Binder replacements against an ArsC family protein

The target is an ArsC family protein; the sequence shown may be only one domain of it.
Target: MRFFGLKTCDTCKKALKALDGQSFDAFDVRADGVNPTDLAAAHGQLGAALMNTRSTTWRGLDEAARDRDPLELLAEHPTLIKRPLIERDGVWTVGWTADVQKTVLEG
Starting binder, the first template: SEAQRLADLIVAEVKSREEMEEVMRIVELPGPLPEDYVDNLLEKYGDTEEAAGLIERLQYDVNFKRRLVRDLRREFRRKFQ

This is the structural model for those sequences.
């Protein structure tokens, strides 16, 4: 299981607390990044849900930038990646809703 | 006022003393609020353009942030006594 987040992300902190005692690799989306193959796989499963449109990064983009290829945007602006981004056995999830918690913790 | 309005929006969404304490630690940071912390508030409380705009203002308007802190302290005291 791989966990992609940020230290400043409150939802990430909640998820990490719930995952305490489990074995997984944790990564920082800004410092470590998400490689292009993983990003394409995550986007293939999650689509628009992968994009953090509430972020200051998204709010700073003009209309032309928002119409660009989502994979290029996510690679150029890691803070657009919705967090936590979790991969387990090829299954990708974002956020920490009840359905996501069930998938990740029970998986 | 705009600060009171944002305080009301935030307090309505906060369900626990722990969440209240997290909000207060963020908004009480000195100076303009760092972008990563603005993003935390946007994720939780920025579901309308009005709320999002007021939250983004914390990144550059120290006087507005000071008013928000005052209004949040008052409203959280009423809610959580």
């Amino acid at each position: 299981m791989r966990f992609f987040g940020l230290k400043t992300c409150d939802t990430c902190k909640k998820a990490l607390k719930a995952l305490d005692g489990q074995s997984f690799d944790a990564f920082d989306v800004r410092a470590d990044g998400v490689n292009p193959t993983d990003l394409a796989a995550a986007h293939g499963q999650l689509g628009a849900a992968l994009m953090n449109t509430r972020s200051t990064t998204w709010r700073g983009l003009d209309e032309a930038a928002r119409d660009r290829d989502p994979l290029e945007l996510l690679a150029e602006h890691p803070t657009l990646i919705k967090r936590p981004l979790i991969e387990r056995d090829g299954v990708w999830t974002v956020g920490w809703t009840a359905d996501v918690q069930k998938t990740v913790l029970e998986g | 006022s705009e600060a009171q309005r944002l305080a009301d929006l935030i307090v309505a969404e906060v369900k626990s003393r722990e969440e209240m304490e997290e909000v207060m630690r963020i908004v009480e940071l000195p100076g303009p609020l760092p972008e990563d912390y603005v993003d935390n508030l946007l994720e939780k409380y920025g579901d309308t353009e009005e709320a999002a705009g007021l939250i983004e203002r914390l990144q550059y308007d120290v006087n507005f942030k000071r008013r928000l802190v005052r209004d949040l302290r008052r409203e959280f005291r009423r809610k959580f006594q």
Every structure here is modelled, and every verdict on binding is a prediction scored from such a model, not a laboratory measurement.

1. Problem: Is the variant E43D, G53T harmful or helpful to predicted binding? Solution: Neither, apparently; the two designs come out about level. Binder residue 43 is in helix 3, and its backbone hydrogen-bonds to target R54 both before and after. Residue 53, in helix 4, only grazes target R59 either way. Aspartate keeps glutamate's negative charge on a shorter side chain, which may be why so little changes. The template stays as it was.

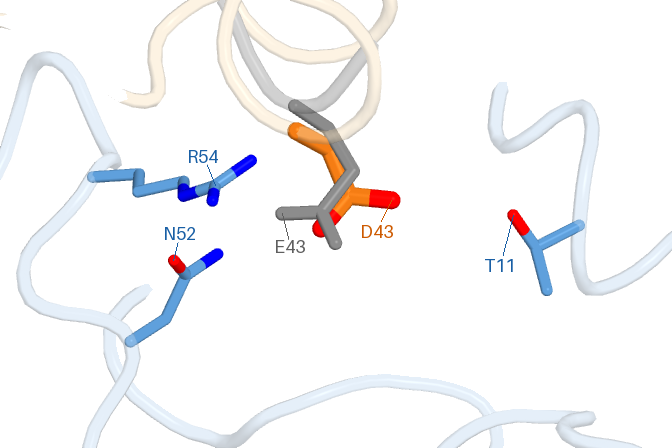
Close-up of E43D with target T11, N52 and R54: old side chain gray, new one orange, target residues blue. Here and below, any dashes link polar atoms that lie close in one sampled model; the discussion ignores those that don't recur across predictions.

2. Problem: Say whether the variant E22P, I26L, Y37E, N40D raises binding. Solution: It doesn't; it is predicted to lower it by a wide margin. In the template, N40 (helix 3) hydrogen-bonds through its side chain to the backbone of target T8 and D10, and Y37 rests against T8. In helix 2, E22 lies near D10, a like charge, and I26 touches D10 lightly. The variant has no dependable modelled placement, so its new contacts can't be read. One likely factor is that N40D and Y37E both add negative charge near D10, but four replacements came together and none can be singled out. The template is kept.

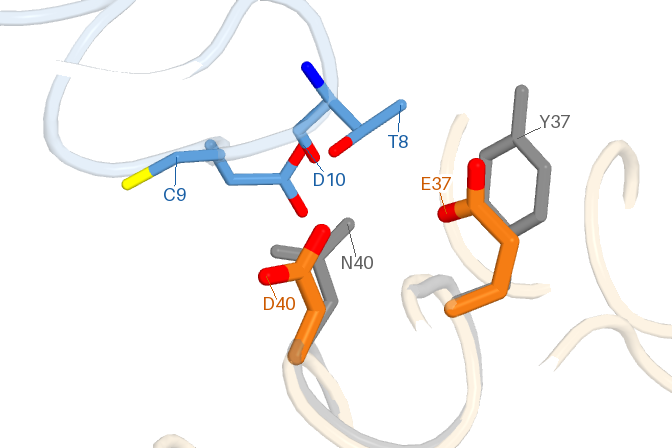
Close-up of N40D and Y37E, laid onto the earlier design's pose, with target T8, C9 and D10.

3. Problem: What does the variant N40D, E49D do to the predicted strength of the complex? Solution: Weakens it, and heavily. The template's N40 holds the backbone of T8 and D10, while E49 (helix 4) forms a salt bridge with target R59. The model can't place the variant reliably. An aspartate at 40 would bring a negative charge close to D10, a plausible cost; E49D keeps its charge but shortens the reach. The pair doesn't show which matters more. The template is unchanged.

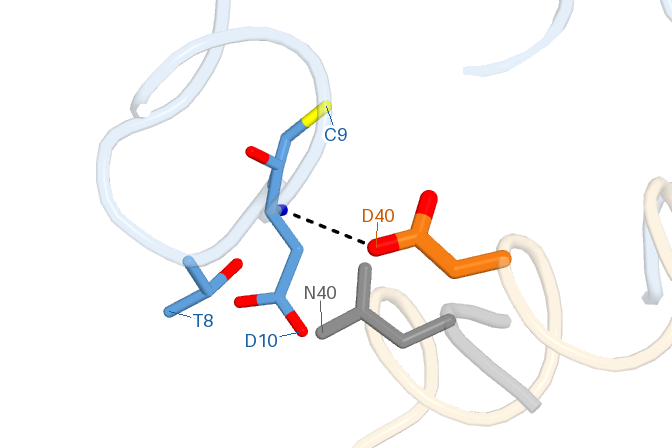
Close-up of N40D with target T8, C9 and D10.

4. Problem: How does the variant E56L change affinity for the target? Solution: Probably lowers it, by a clear but not extreme amount. E56, in helix 4, lies against target R59 and forms a salt bridge with it. L56 still lies against R59, but the salt bridge is gone. With only one replacement made, the inference is fairly direct: contact alone doesn't make up for a lost negative charge beside an arginine. E56 stays in the template.

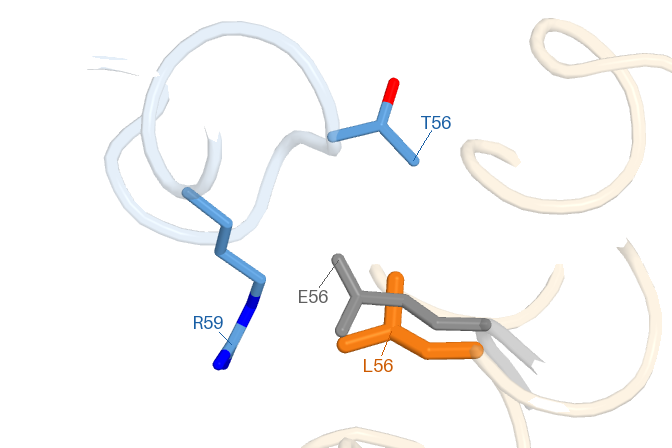
Close-up of E56L with target T56 and R59.

5. Problem: Is the variant E22Q, D36E, A52Q, E56D harmful or helpful to predicted binding? Solution: Harmful, apparently, and severely. In the template, D36 (helix 3) hydrogen-bonds to target T8 and forms a salt bridge with R30, E56 pairs with R59, A52 just reaches R59, and E22 sits near D10. No trustworthy pose exists for the variant. D36E and E56D keep their charge but change side-chain length, so a poorer fit is possible; the four replacements can't be separated. None is carried forward.

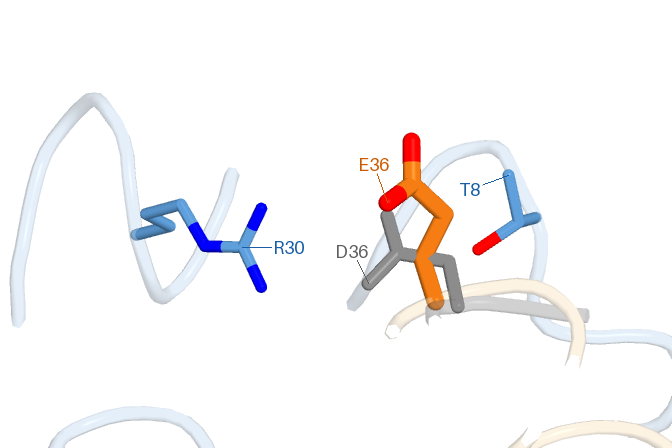
Close-up of D36E with target T8 and R30.

6. Problem: Say whether the variant S16T, V38A, E43D, Q59M raises binding. Solution: It does, by prediction, and plainly. M59 (helix 4) now rests against target T56, which Q59 only grazed. V38A (helix 3) goes the other way, cutting a fuller contact with T56 to a slight one. D43 keeps the backbone hydrogen bond to R54, and residue 16, in a loop, has no lasting contact with the target. The greasier methionine may help at 59, though the gain belongs to the set. All four replacements enter the template.

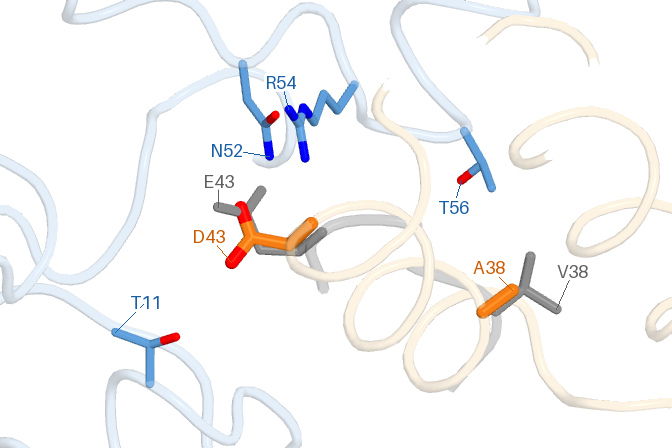
Close-up of E43D and V38A with target T11, N52, R54 and T56.

7. Problem: What does the variant E18H, E35K, Y37Q, D47E do to the predicted strength of the complex? Solution: Weakens it, very markedly. In the template, E35 (helix 3) hydrogen-bonds to target T56 and lies against it, Y37 covers T8, and D47, in a loop, lightly touches R54. E18, in helix 2, has no lasting contact. The variant's pose is too uncertain to interpret. Y37Q swaps a large aromatic ring for a smaller polar group, one possible loss among four. The template stands.

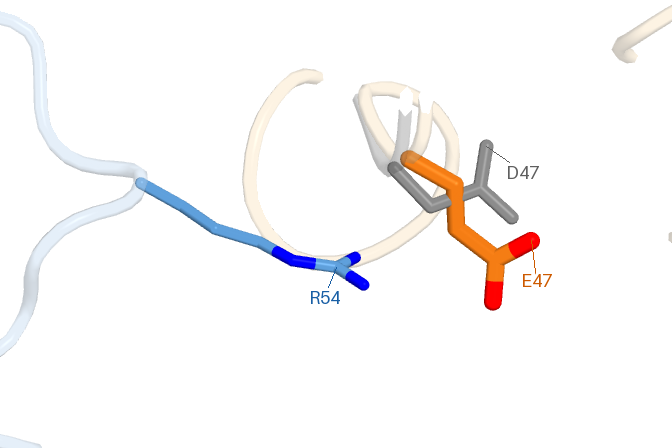
Close-up of D47E, laid onto the earlier design's pose, with target R54.

8. Problem: How does the variant N40L, L42M, K44R, E56Q change affinity for the target? Solution: Probably lowers it, by a large amount, even though the pose is readable and shows several new contacts. R44 forms a salt bridge with D10, the backbone of M42 hydrogen-bonds to R54, and D47 pairs with R54. Against that, L40 loses the hydrogen bonds to the backbone of T8 and D10, Q56 loses the salt bridge with R59, and D36 loses its hydrogen bond to T8. The likely reading is that the new contacts don't repay those polar losses, though the blame can't be divided. The template is retained.

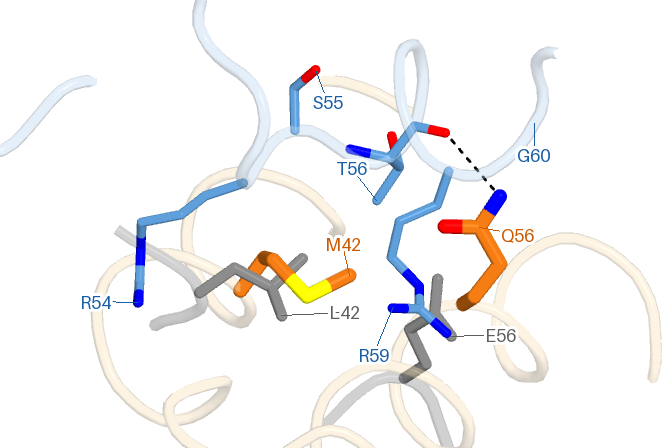
Close-up of L42M and E56Q with target R54, S55, T56, R59 and G60.

9. Problem: Is the variant D43Y, E56W harmful or helpful to predicted binding? Solution: Harmful, apparently, and by a wide margin. Y43 keeps the backbone hydrogen bond to R54. W56 lies against both T56 and R59, but the salt bridge E56 made with R59 is lost. Both replacements trade a negative charge for a bulky aromatic, and the missing charge is a reasonable suspect. How much each contributes is unknown. The template doesn't change.

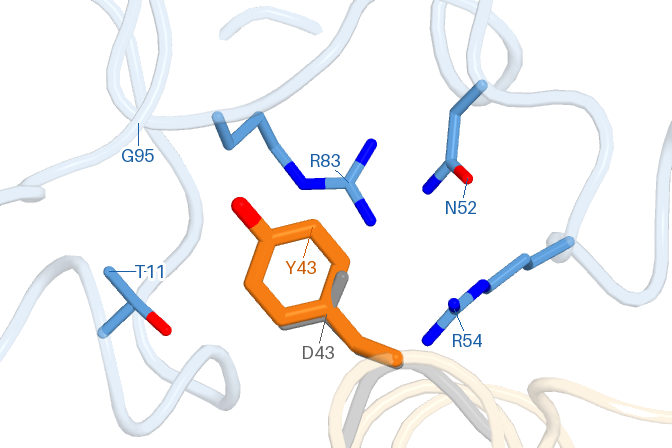
Close-up of D43Y with target T11, N52, R54, R83 and G95.

10. Problem: Say whether the variant A52R raises binding. Solution: It doesn't; it is predicted to lower it drastically. A52, in helix 4, is a small residue that only brushes target R59. The arginine variant has no dependable pose. This is a single replacement, so the harm is its own, and the probable reason is repulsion between two positive charges, R52 and R59. Alanine stays.

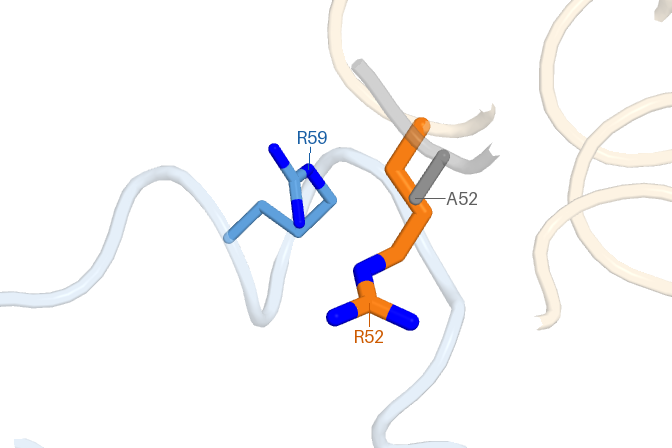
Close-up of A52R with target R59.

11. Problem: What does the variant E18L, D39N, N40P, E49K do to the predicted strength of the complex? Solution: Weakens it greatly. In the template, D39 (helix 3) hydrogen-bonds to T56, both side chain and backbone, and touches S55; N40 holds the backbone of T8 and D10; E49 pairs with R59. E18 makes no lasting contact. The new contacts can't be read with confidence. E49K would set a positive charge near R59, and N40P removes a polar side chain; either could hurt, and the set doesn't say which does. The template is kept.

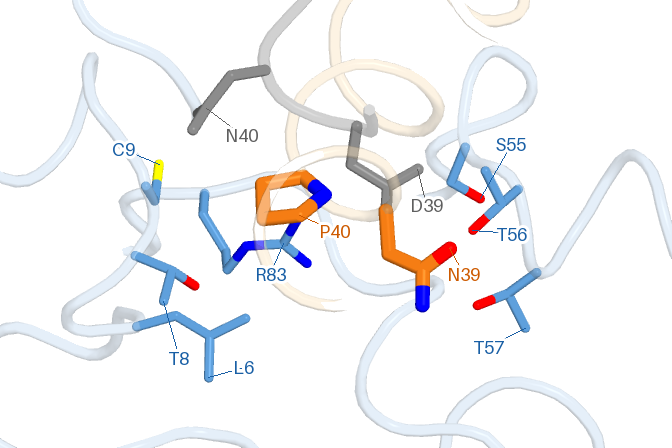
Close-up of D39N and N40P, laid onto the earlier design's pose, with target L6, T8, C9, S55, T56, T57 and R83.

12. Problem: How does the variant Y45L change affinity for the target? Solution: Probably lowers it, and by a lot. Y45, in helix 3, has only a slight contact with target R54, and the leucine variant gives no reliable pose. So small a contact doesn't explain so large a drop. The result marks Y45 as worth keeping without showing why. It remains in the template.

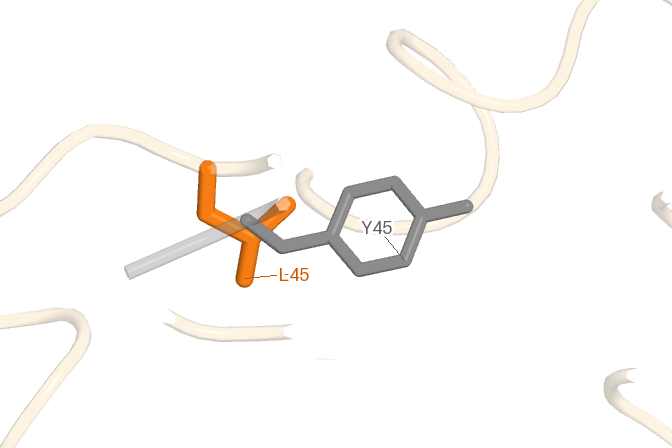
Close-up of Y45L, laid onto the earlier design's pose, with no target residue near enough to draw.

13. Problem: Is the variant Y37M harmful or helpful to predicted binding? Solution: Helpful, apparently, and plainly so. Residue 37, in helix 3, rests against target T8 both before and after. Methionine is nonpolar and more flexible than tyrosine, which may suit this spot, but the listed contacts don't account for the gain. M37 joins the template.

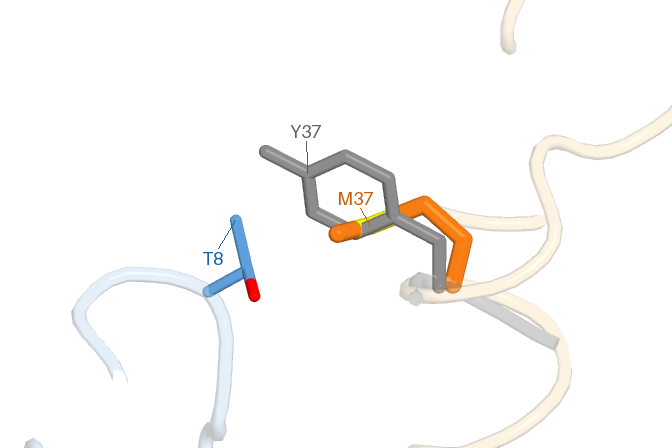
Close-up of Y37M with target T8.

14. Problem: Say whether the variant E35P, L54K raises binding. Solution: It does, by prediction, and clearly. This is surprising from the contacts at 35, near the start of helix 3: E35 had a hydrogen bond to T56 and lay against it, while P35 only skims it. K54, in helix 4, has no lasting target contact, and neither did L54. Elsewhere, the backbone of L42 gains a hydrogen bond to R54. That may offset some of the loss, but the contacts don't settle the matter, and the pair shares the credit. Both replacements enter the template.

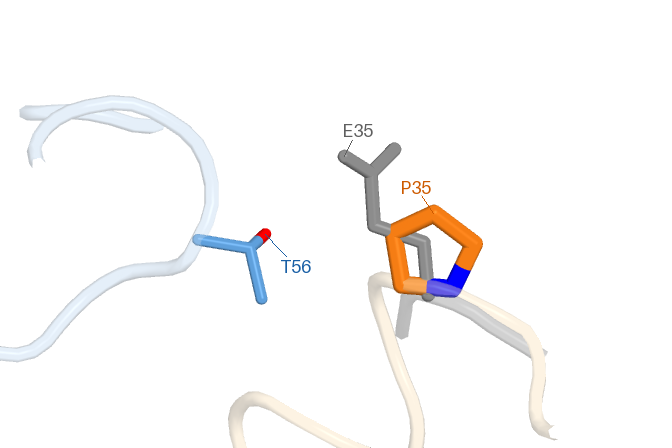
Close-up of E35P with target T56.

15. Problem: What does the variant I26M, M59G do to the predicted strength of the complex? Solution: Weakens it severely. M59 lies against T56 in the template, and I26 (helix 2) touches D10 lightly. The variant can't be placed with confidence. Glycine has no side chain to cover T56, a likely contributor, though I26M came with it. The template is untouched.

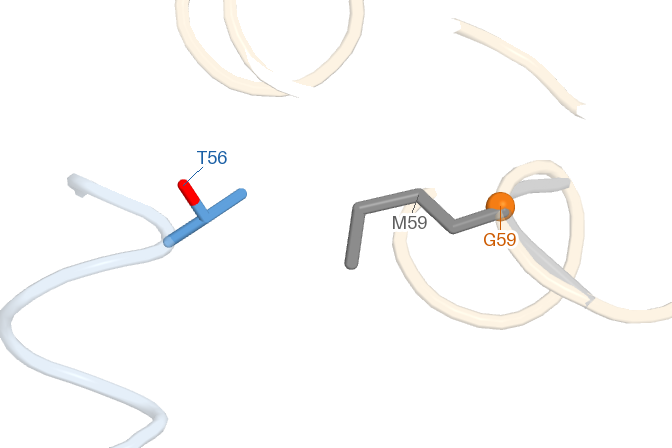
Close-up of M59G, laid onto the earlier design's pose, with target T56.

16. Problem: How does the variant D43A change affinity for the target? Solution: Probably lowers it, by a large amount. In the current template, D43 hydrogen-bonds to target T11, and its backbone hydrogen-bonds to R54. The alanine variant has no trustworthy pose. Alanine's side chain can't hydrogen-bond, so losing the T11 contact is the natural suspect, and no other replacement clouds the result. D43 stays.

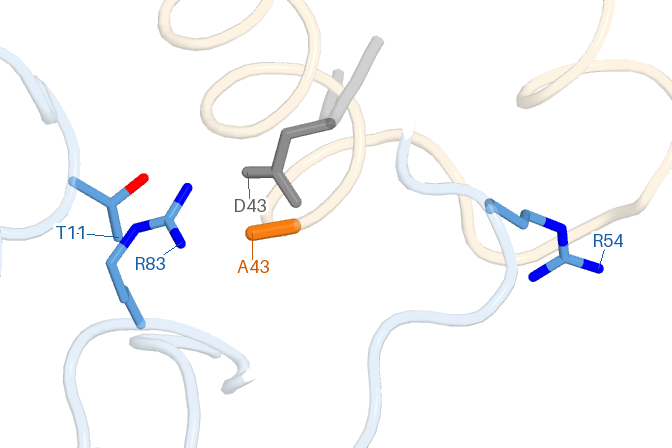
Close-up of D43A with target T11, R54 and R83.

17. Problem: Is the variant M59L harmful or helpful to predicted binding? Solution: Neither, apparently; the two rank about the same. L59 only skims T56, where M59 rests more fully, and the backbone hydrogen bond from L42 to R54 disappears. Both side chains are nonpolar and similar in size, which may be why the exchange is tolerated. The template keeps M59.

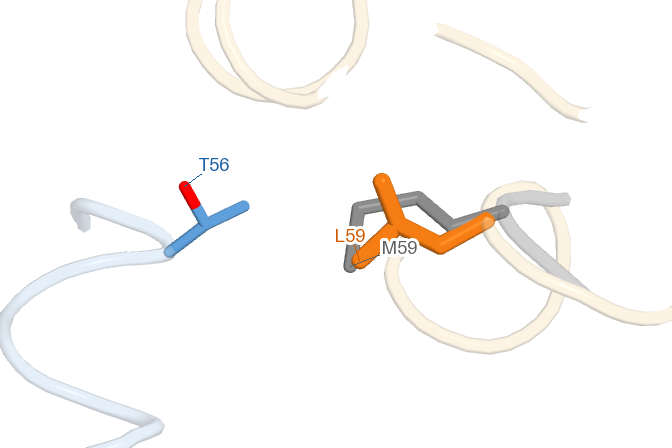
Close-up of M59L with target T56.

18. Problem: Say whether the variant E22Q, R25V, D43F, E49D raises binding. Solution: It doesn't; it is predicted to lower it very strongly. In the template, E22 now forms a salt bridge with K14, R25 (also helix 2) pairs with D10, D43 hydrogen-bonds to T11, and E49 pairs with R59. The variant has no readable pose. Three of the four replacements remove a charge, so lost electrostatic pairing is a fair inference, without a verdict on any one. The template is unchanged.

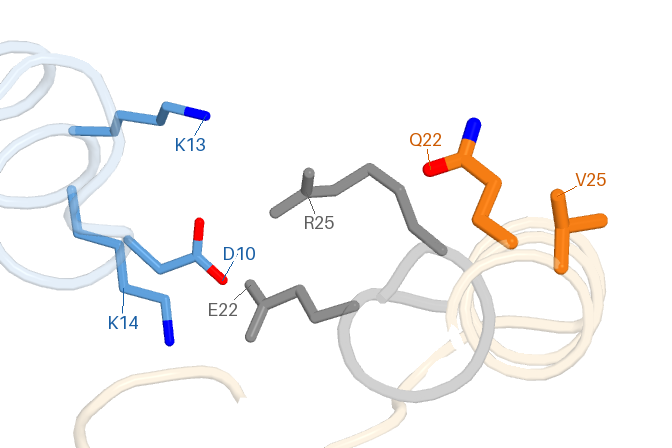
Close-up of E22Q and R25V, laid onto the earlier design's pose, with target D10, K13 and K14.

The template left standing is the overall best, predicted to bind far better than the start. It carries S16T, E35P, Y37M, V38A, D43, L54K and M59.
Final binder: SEAQRLADLIVAEVKTREEMEEVMRIVELPGPLPPDMADNLLDKYGDTEEAAGKIERLMYDVNFKRRLVRDLRREFRRKFQ

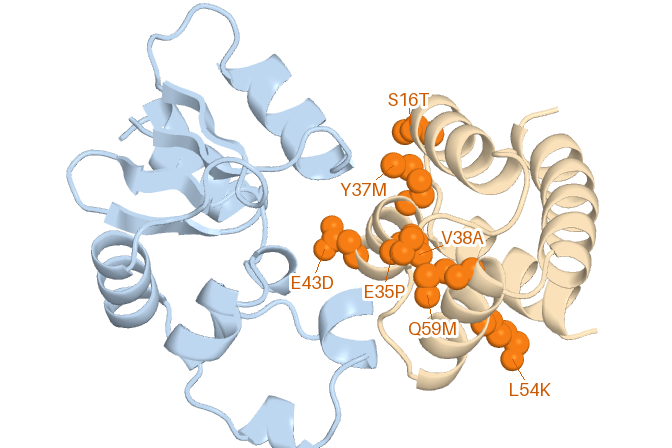
The whole final complex, target pale blue and binder pale orange, with side chains that differ from the start as orange spheres.

What does this target want from a binder? The predictions favor a helical face whose charges answer the target's own. Around target R59, they favor negative side chains at 56 and 49. The case for E56 is the firmer one, since E56L alone weakens predicted binding; changes at 49 were only tried in company. Position 52 should stay small, and a positive charge there is best avoided.

In helix 3, the predictions favor a short acidic residue at 43, near T11 and R54. Glutamate did equally well in the first template, but alanine did badly later. N40, bonded to the backbone of T8 and D10, looks worth keeping: every variant that changed it fell sharply, though always alongside other replacements. D36, facing T8 and R30, and D39, facing S55 and T56, deserve the same caution on the same kind of evidence.

Nonpolar side chains suit two places: methionine at 37, against T8, and methionine or leucine at 59, near T56. Y45 should stay, for reasons the contacts don't reveal. In helix 2, E22 and R25 pair with K14 and D10 and are sensibly left alone, although their separate worth is untested. Above all, a new contact is a poor trade if it costs a well-matched charge or a hydrogen bond.